The target was a GNAT superfamily N-acetyltransferase from Nocardioides daedukensis.

Target sequence: MTVGTAGNPAGIPGFPDAVASLAGAGDMEEFARLQWRAFEPALHEPLEVLTQDVLGATTWLVRDSGRLVGSVRCEVHGEFAHLSLVMVEPDLQGRGVGRWLVGHAEEMAPPQVTAYQLFTAAGNVAFYAGLGYVAEGERETLSSVVRMGKDR

Starting nanobody, numbered sequentially rather than by an antibody scheme: QVQLQESGGGLVQAGGSLRLSCAASRSDYKIIAMNWYRQPPGMQRELVATIVFYDGAAYADSVKGRFTISRDRARNTVYLQMNSLKPEDTGVYYCNADALEKEDGPFEEYWGQGTQVTVSS

Computed backbone of the complex, before any changes:
Amino acid sequence: MTVGTAGNPAGIPGFPDAVASLAGAGDMEEFARLQWRAFEPALHEPLEVLTQDVLGATTWLVRDSGRLVGSVRCEVHGEFAHLSLVMVEPDLQGRGVGRWLVGHAEEMAPPQVTAYQLFTAAGNVAFYAGLGYVAEGERETLSSVVRMGKDR
Amino acid sequence: QVQLQESGGGLVQAGGSLRLSCAASRSDYKIIAMNWYRQPPGMQRELVATIVFYDGAAYADSVKGRFTISRDRARNTVYLQMNSLKPEDTGVYYCNADALEKEDGPFEEYWGQGTQVTVSS
Repeated sequence: MTVGTAGNPAGIPGFPDAVASLAGAGDMEEFARLQWRAFEPALHEPLEVLTQDVLGATTWLVRDSGRLVGSVRCEVHGEFAHLSLVMVEPDLQGRGVGRWLVGHAEEMAPPQVTAYQLFTAAGNVAFYAGLGYVAEGERETLSSVVRMGKDR
Repeated sequence: QVQLQESGGGLVQAGGSLRLSCAASRSDYKIIAMNWYRQPPGMQRELVATIVFYDGAAYADSVKGRFTISRDRARNTVYLQMNSLKPEDTGVYYCNADALEKEDGPFEEYWGQGTQVTVSS
């Protein structure tokens, strides 16, 4: 096993075998394959670039019965944390994995973090609003990417 | 602190294509999202396309299937490929970035000066 950190039970309802762990170098080929399934091709990044960005931040993974099924990347900048690469295996979306991942990243953020920020497609605004995020900045056309924030 | 410079605008006949570029300065800033807006003559500025690095791309309904946003990380540049142009695509096109400063703080928004696109019938 090339991963450096053993996972902990995630406690996601409906996923009794799910475990959470920090991303390590040994996860990155599987992570890149998840990116390929979760994002359209225009957004795919090469493995080397993805590895640098994922391992250069705090990135949480969820595995269900050994299969990588979700991620969240948390970049800390002073008192703010930016969440990105919030991904869930397409056939498992809408079942609470993403909610759990976002909440986990928020909880595990270092103590100096007082607020979170992310960007999302307009279709996901209700999901993040249900987690306490509020749309920020200009929202022209209302159908594009929305900047959202949340106080801790 | 981030300076954005658009280029690639011009005059083109309907049905033609243009590629806009938005080059970002100050490589010590981390750009998280890039957007293209346009301002048609006598109208309000409107969002056309967006790319959120590691999260997604999206387009206004009026340009879906005709416009494509992309990036070149080595050149710190984002592109808007505009195909099958129509007279109603005429306007000043602005790029906009959400960037993370090296210092503490939230993401900040930066604007370019704009580039004119004119589509003749």

All structures and mutation effects described here came from computational prediction, not from measurement.

## Candidate 1: position 56

The binder was mutated from G to S at position 56, in CDR2, and its predicted hold on the target became much stronger. Glycine had only grazed target L43, whereas serine also lightly touched T120, A121 and V145. Binder D55 settled against target T120, although binder A33 left F119. Serine is less flexible than glycine and may have steadied the loop while adding little bulk. This candidate became the parent.

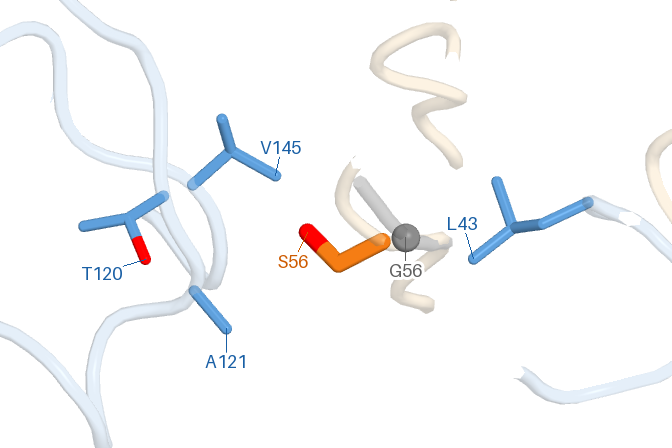
G to S at binder position 56, with the old residue gray, the new one orange, and target L43, T120, A121 and V145 blue. Dashes in these pictures mark polar contacts in a single prediction; some don't hold up in repeat predictions, and the text doesn't count them.

## Candidate 2: position 55

The target was predicted to associate less readily with a variant carrying D to I at position 55, in CDR2. Aspartate had rested against target T120, while isoleucine only brushed L43, F119 and A121. Binder Y54 also lost its backbone hydrogen bond with target L85. A branched, nonpolar side chain may have suited this stretch of loop poorly. The parent was kept.

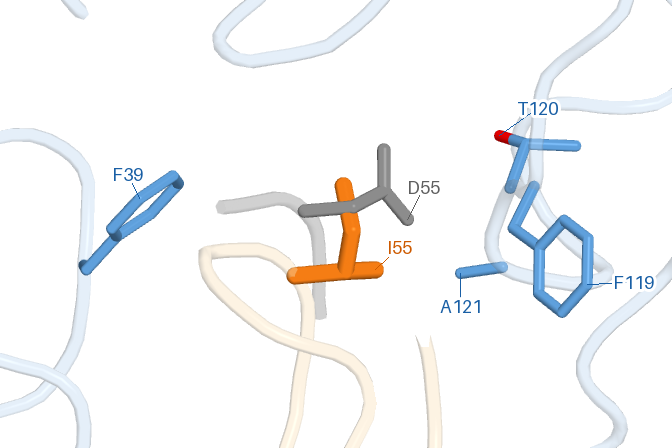
D to I at binder position 55, near target F39, F119, T120 and A121.

## Candidate 3: positions 58 and 100

With A to I at position 58 (CDR2) and L to I at position 100 (CDR3), the binder was expected to outbind the parent. Position 58 remained a light contact, while position 100 moved from target H77 and H82 onto F119, a natural hydrophobic partner. Binder E103 also gained target F80, F107 gained R139, and the G105 backbone formed a hydrogen bond to R147. Neither mutation could be credited alone, and both were carried forward.

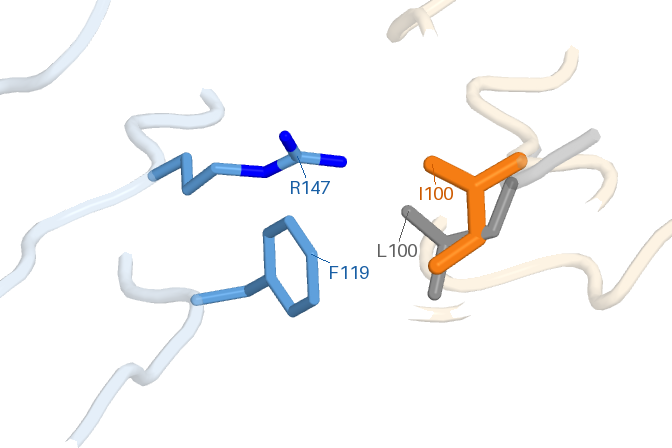
L to I at binder position 100, near target F119 and R147, with the old binder laid onto the new pose.

## Candidate 4: positions 32 and 35

In the variant with I to M at position 32 and N to R at position 35, both in CDR1, the modelled hold was weaker. Methionine kept target F119 and added H82. Arginine lay against target V145 but brought its positive charge close to target R139, and binder Y37 and D98 lost their hydrogen bonds to S143. Repulsion was a plausible cause, though methionine may have contributed. Both mutations were dropped.

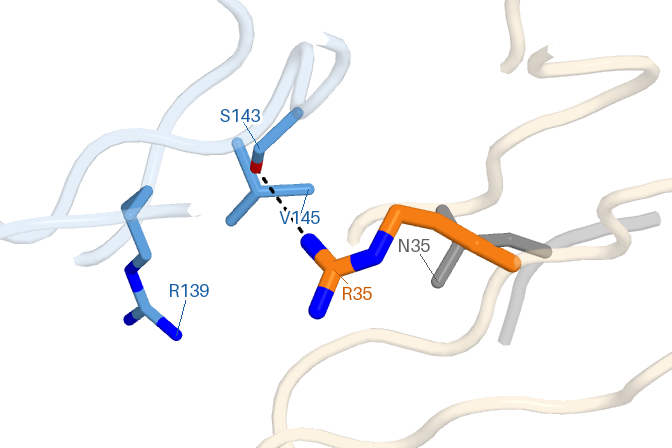
N to R at binder position 35, near target R139, S143 and V145.

## Candidate 5: position 50

Changing T to P at position 50, in CDR2, gave a variant predicted to associate far less readily than the parent. Threonine had just touched target S144 and V145. Proline pressed against V145, but the binder shifted, separating its A33 from target V145 and its V52 from T120. Proline restricts the backbone and lacks an amide hydrogen, so it may have distorted the start of CDR2. Threonine stayed.

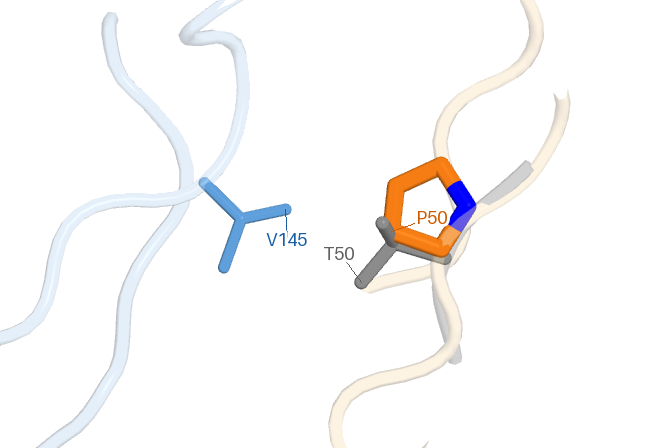
T to P at binder position 50, near target V145, with the old binder laid onto the new pose.

## Candidate 6: positions 52 and 104

When V to T at position 52 (CDR2) and D to S at position 104 (CDR3) were included, predicted binding fell far below the parent's. No reliable bound arrangement emerged, so there were no new contacts to inspect. Valine had sat against target F119, T120 and V145, and aspartate against F80. A hydroxyl in valine's largely nonpolar surroundings could have been costly, but the two effects could not be separated. Neither mutation was kept.

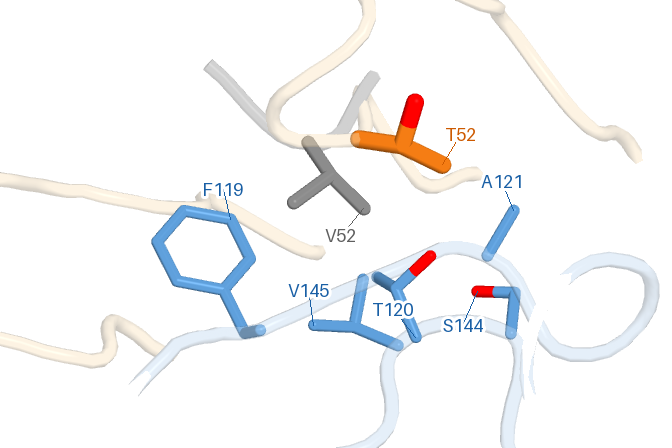
V to T at binder position 52, with target F119, T120, A121, S144 and V145.

## Candidate 7: positions 32 and 98

With I to V at position 32 (CDR1) and D to N at position 98 (CDR3), the binder's computed hold was stronger. Valine preserved the contact with target F119. Asparagine stayed against target V145 but gave up aspartate's salt bridge with R139 and hydrogen bond to S143. These contacts did not explain the gain, though a neutral side chain may be easier to bury beside V145. The double mutant became the parent.

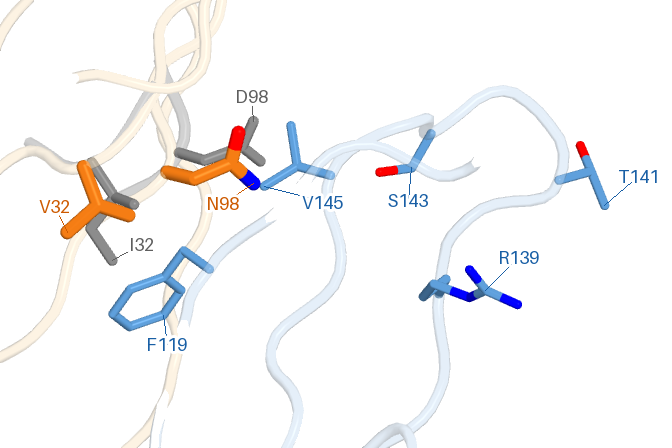
I to V at binder position 32 and D to N at position 98, with target F119, R139, T141, S143 and V145.

## Candidate 8: positions 104 and 107

A variant with D to T at position 104 and F to Y at position 107, both in CDR3, was predicted to associate less readily. Threonine only skimmed target H77 and F80, where aspartate had rested on F80. Tyrosine kept target F119 and R147 but lost V145, and binder I51 left target A42. Either mutation could have loosened the fit, and the parent was retained.

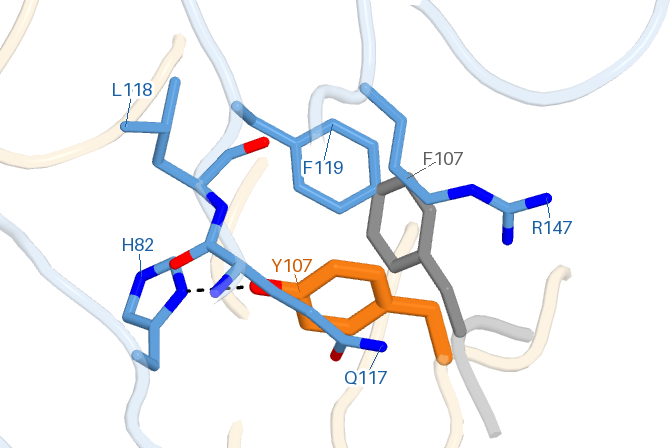
F to Y at binder position 107, near target H82, Q117, F119 and R147, with the old binder laid onto the new pose.

## Candidate 9: position 107

With only F to Y at position 107, the binder was expected to underperform the parent. Phenylalanine had touched target F119, V145 and R147, but tyrosine kept just F119, and the hydrogen bond from the binder's G105 backbone to R147 disappeared. The added hydroxyl probably fitted this site poorly, which could also account for candidate 8. Phenylalanine stayed.

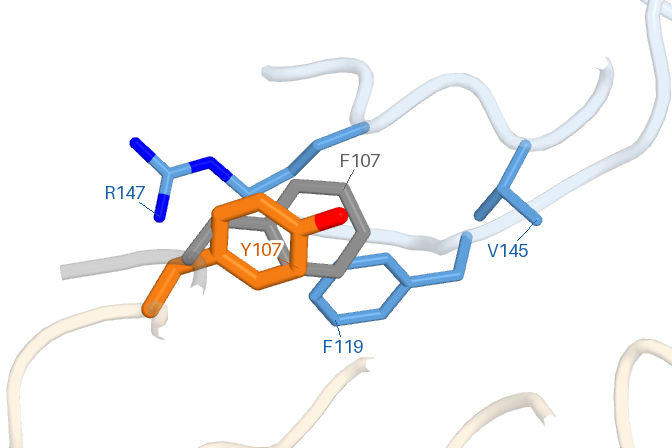
F to Y at binder position 107, near target F119, V145 and R147.

## Candidate 10: positions 55 and 56

In the variant with D to E at position 55 and S to F at position 56, the predicted hold was much weaker. In the parent, aspartate formed hydrogen bonds with target T120, N124 and the A121 backbone. The longer glutamate went instead to target F39, S84 and L85, while phenylalanine occupied T120 and A121. The binder shifted, and its I51 and V52 lost target A42 and T120, respectively. The added bulk may have displaced CDR2. Both mutations were discarded.

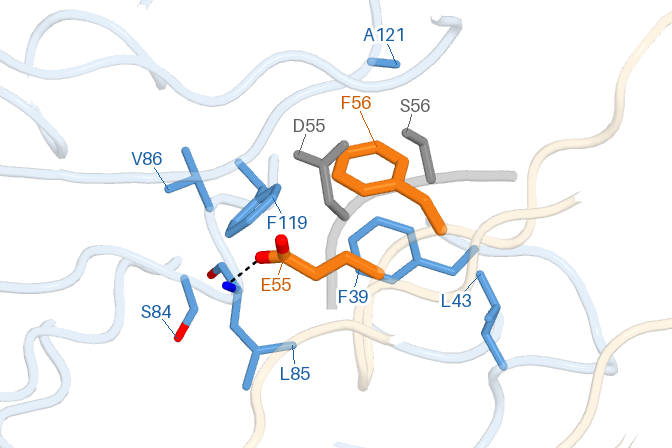
D to E at binder position 55 and S to F at position 56, with target F39, L43, S84, L85, F119 and A121.

## Candidate 11: positions 56 and 105

The target was predicted to associate less readily with a binder carrying S to Q at position 56 and G to D at position 105. Glutamine went beyond serine's light contacts, resting on target A121 and hydrogen bonding to the G123 backbone. However, binder Y54 lost its backbone bond with target L85. In CDR3, aspartate made no lasting contact where glycine's backbone had bonded to target R147. Those losses may have outweighed the gain, and neither mutation was kept.

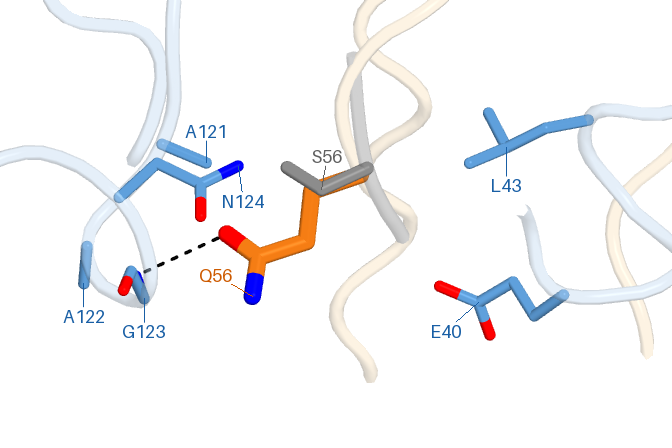
S to Q at binder position 56, near target L43, A121, G123 and N124.

## Candidate 12: position 104

With D to T at position 104 alone, the binder was expected to track the parent closely. Threonine rested on target F80 as aspartate had. Binder E103 gained a backbone hydrogen bond to target H82, while F107 lost V145. The charge at 104 thus seemed dispensable, further implicating tyrosine in candidate 8. The parent was unchanged.

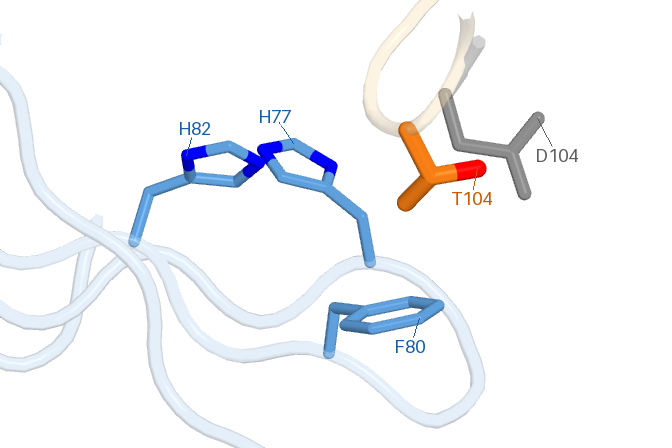
D to T at binder position 104, near target H77, F80 and H82.

## Candidate 13: positions 32 and 56

With V to P at position 32 and S to N at position 56, the modelled hold was weaker. Proline still touched target F119. Asparagine formed hydrogen bonds to the backbone of target A121 and A122, but binder D55 lost its own bond to A121. The neighbors may have competed for that backbone, or proline may have strained CDR1. Both mutations were dropped.

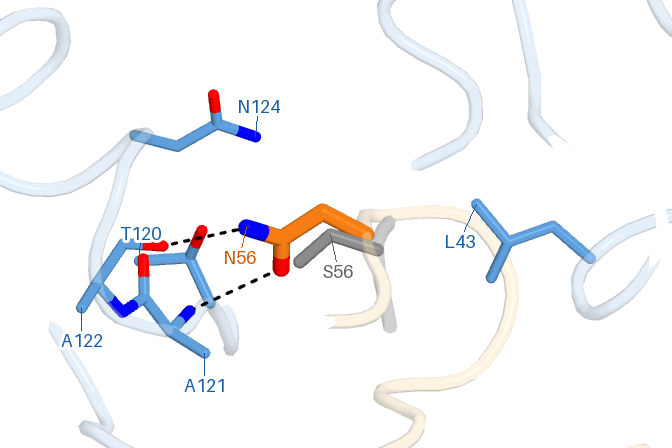
S to N at binder position 56, near target L43, T120, A121, A122 and N124.

## Candidate 14: positions 54 and 58

A variant with Y to H at position 54 and I to S at position 58, both in CDR2, was predicted to associate about as readily as the parent. Histidine lost tyrosine's contacts with target E45 and L50 but kept the hydrogen bonds to D53 and the L85 backbone. Serine gave up isoleucine's contact with target A121, while binder R73 gained a salt bridge with E45. Neither large side chain appeared essential, although opposing effects could have cancelled. The parent stayed.

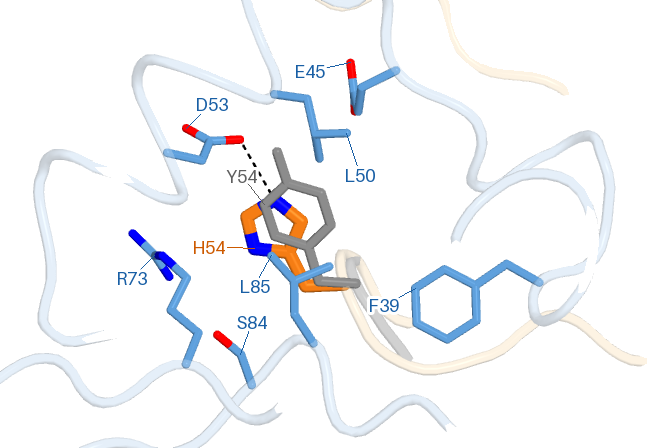
Y to H at binder position 54, near target E45, L50, D53 and L85.

## Candidate 15: position 54

With Y to K at position 54, the binder was expected to outbind the parent. Lysine replaced tyrosine's hydrogen bond to target D53 with a salt bridge, lay along S84 and L85, and kept the backbone bond with L85. Binder R73 also paired with target E45, and N35 and L47 engaged S144, although D55 lost its bond to N124. A positive charge probably suited this acidic patch. The mutation was carried forward.

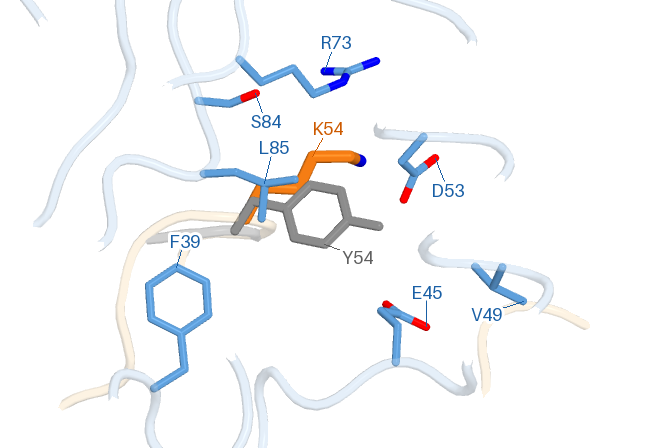
Y to K at binder position 54, near target E45, D53, S84 and L85.

## Candidate 16: position 32

In the variant with V to G at position 32, the predicted hold was far weaker, and the binder could not be placed on the target with confidence. Isoleucine, methionine, valine and proline had all reached target F119 from here. Glycine has no side chain to do so and may also have loosened CDR1. Valine was retained.

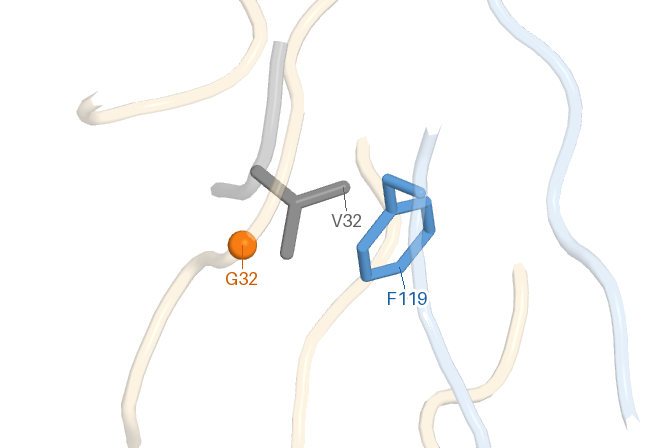
V to G at binder position 32, with target F119.

## Candidate 17: position 109

Changing E to S at position 109, in CDR3, gave a variant predicted to associate about as readily as the parent. Glutamate had lain against target R139, whereas serine made no consistent contact. That interaction apparently contributed little, and the parent was kept.

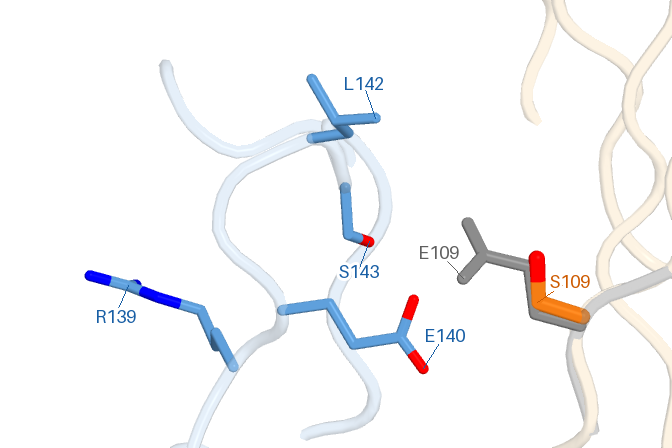
E to S at binder position 109, near target R139, E140, L142 and S143.

## The resulting design

Candidate 15 was the best overall, with a confidently modelled interface and much stronger predicted binding than the starting nanobody. It carried I to V at position 32, Y to K at 54, G to S at 56, A to I at 58, D to N at 98 and L to I at 100.

Final sequence: QVQLQESGGGLVQAGGSLRLSCAASRSDYKIVAMNWYRQPPGMQRELVATIVFKDSAIYADSVKGRFTISRDRARNTVYLQMNSLKPEDTGVYYCNANAIEKEDGPFEEYWGQGTQVTVSS

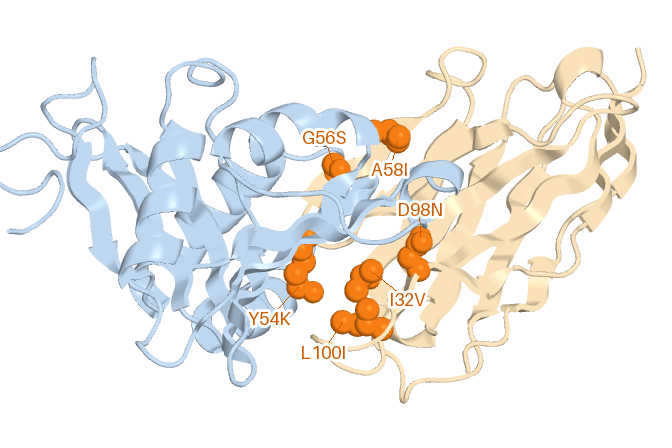
The final complex, with the target pale blue, the binder pale orange, and side chains that differ from the start as orange spheres.

## What the predictions favored

The predictions favored nonpolar side chains over target F119 and V145, supplied by binder V32, V52, I100 and F107. They also favored positive charge facing target D53 and E45, supplied by binder K54 and framework R71 and R73. Near target T120 and A121, short polar residues did best, with aspartate at binder position 55 and serine at 56. The modelled interface also included backbone hydrogen bonds from binder position 54 to target L85 and from G105 to R147. Binder positions 104 and 109 each tolerated a neutral replacement.

The clearest choices to avoid in the binder were glycine at 32, proline at 50, isoleucine at 55 and tyrosine at 107. Larger residues at 56, glutamate at 55, arginine at 35, threonine at 52 and aspartate at 105 were also suspect, along with methionine or proline at 32 and serine at 104, but each was tested only alongside another mutation. Overall, the predictions favored a snug nonpolar center with matched charges beside it, and a new contact was no guarantee of improvement when existing ones were lost.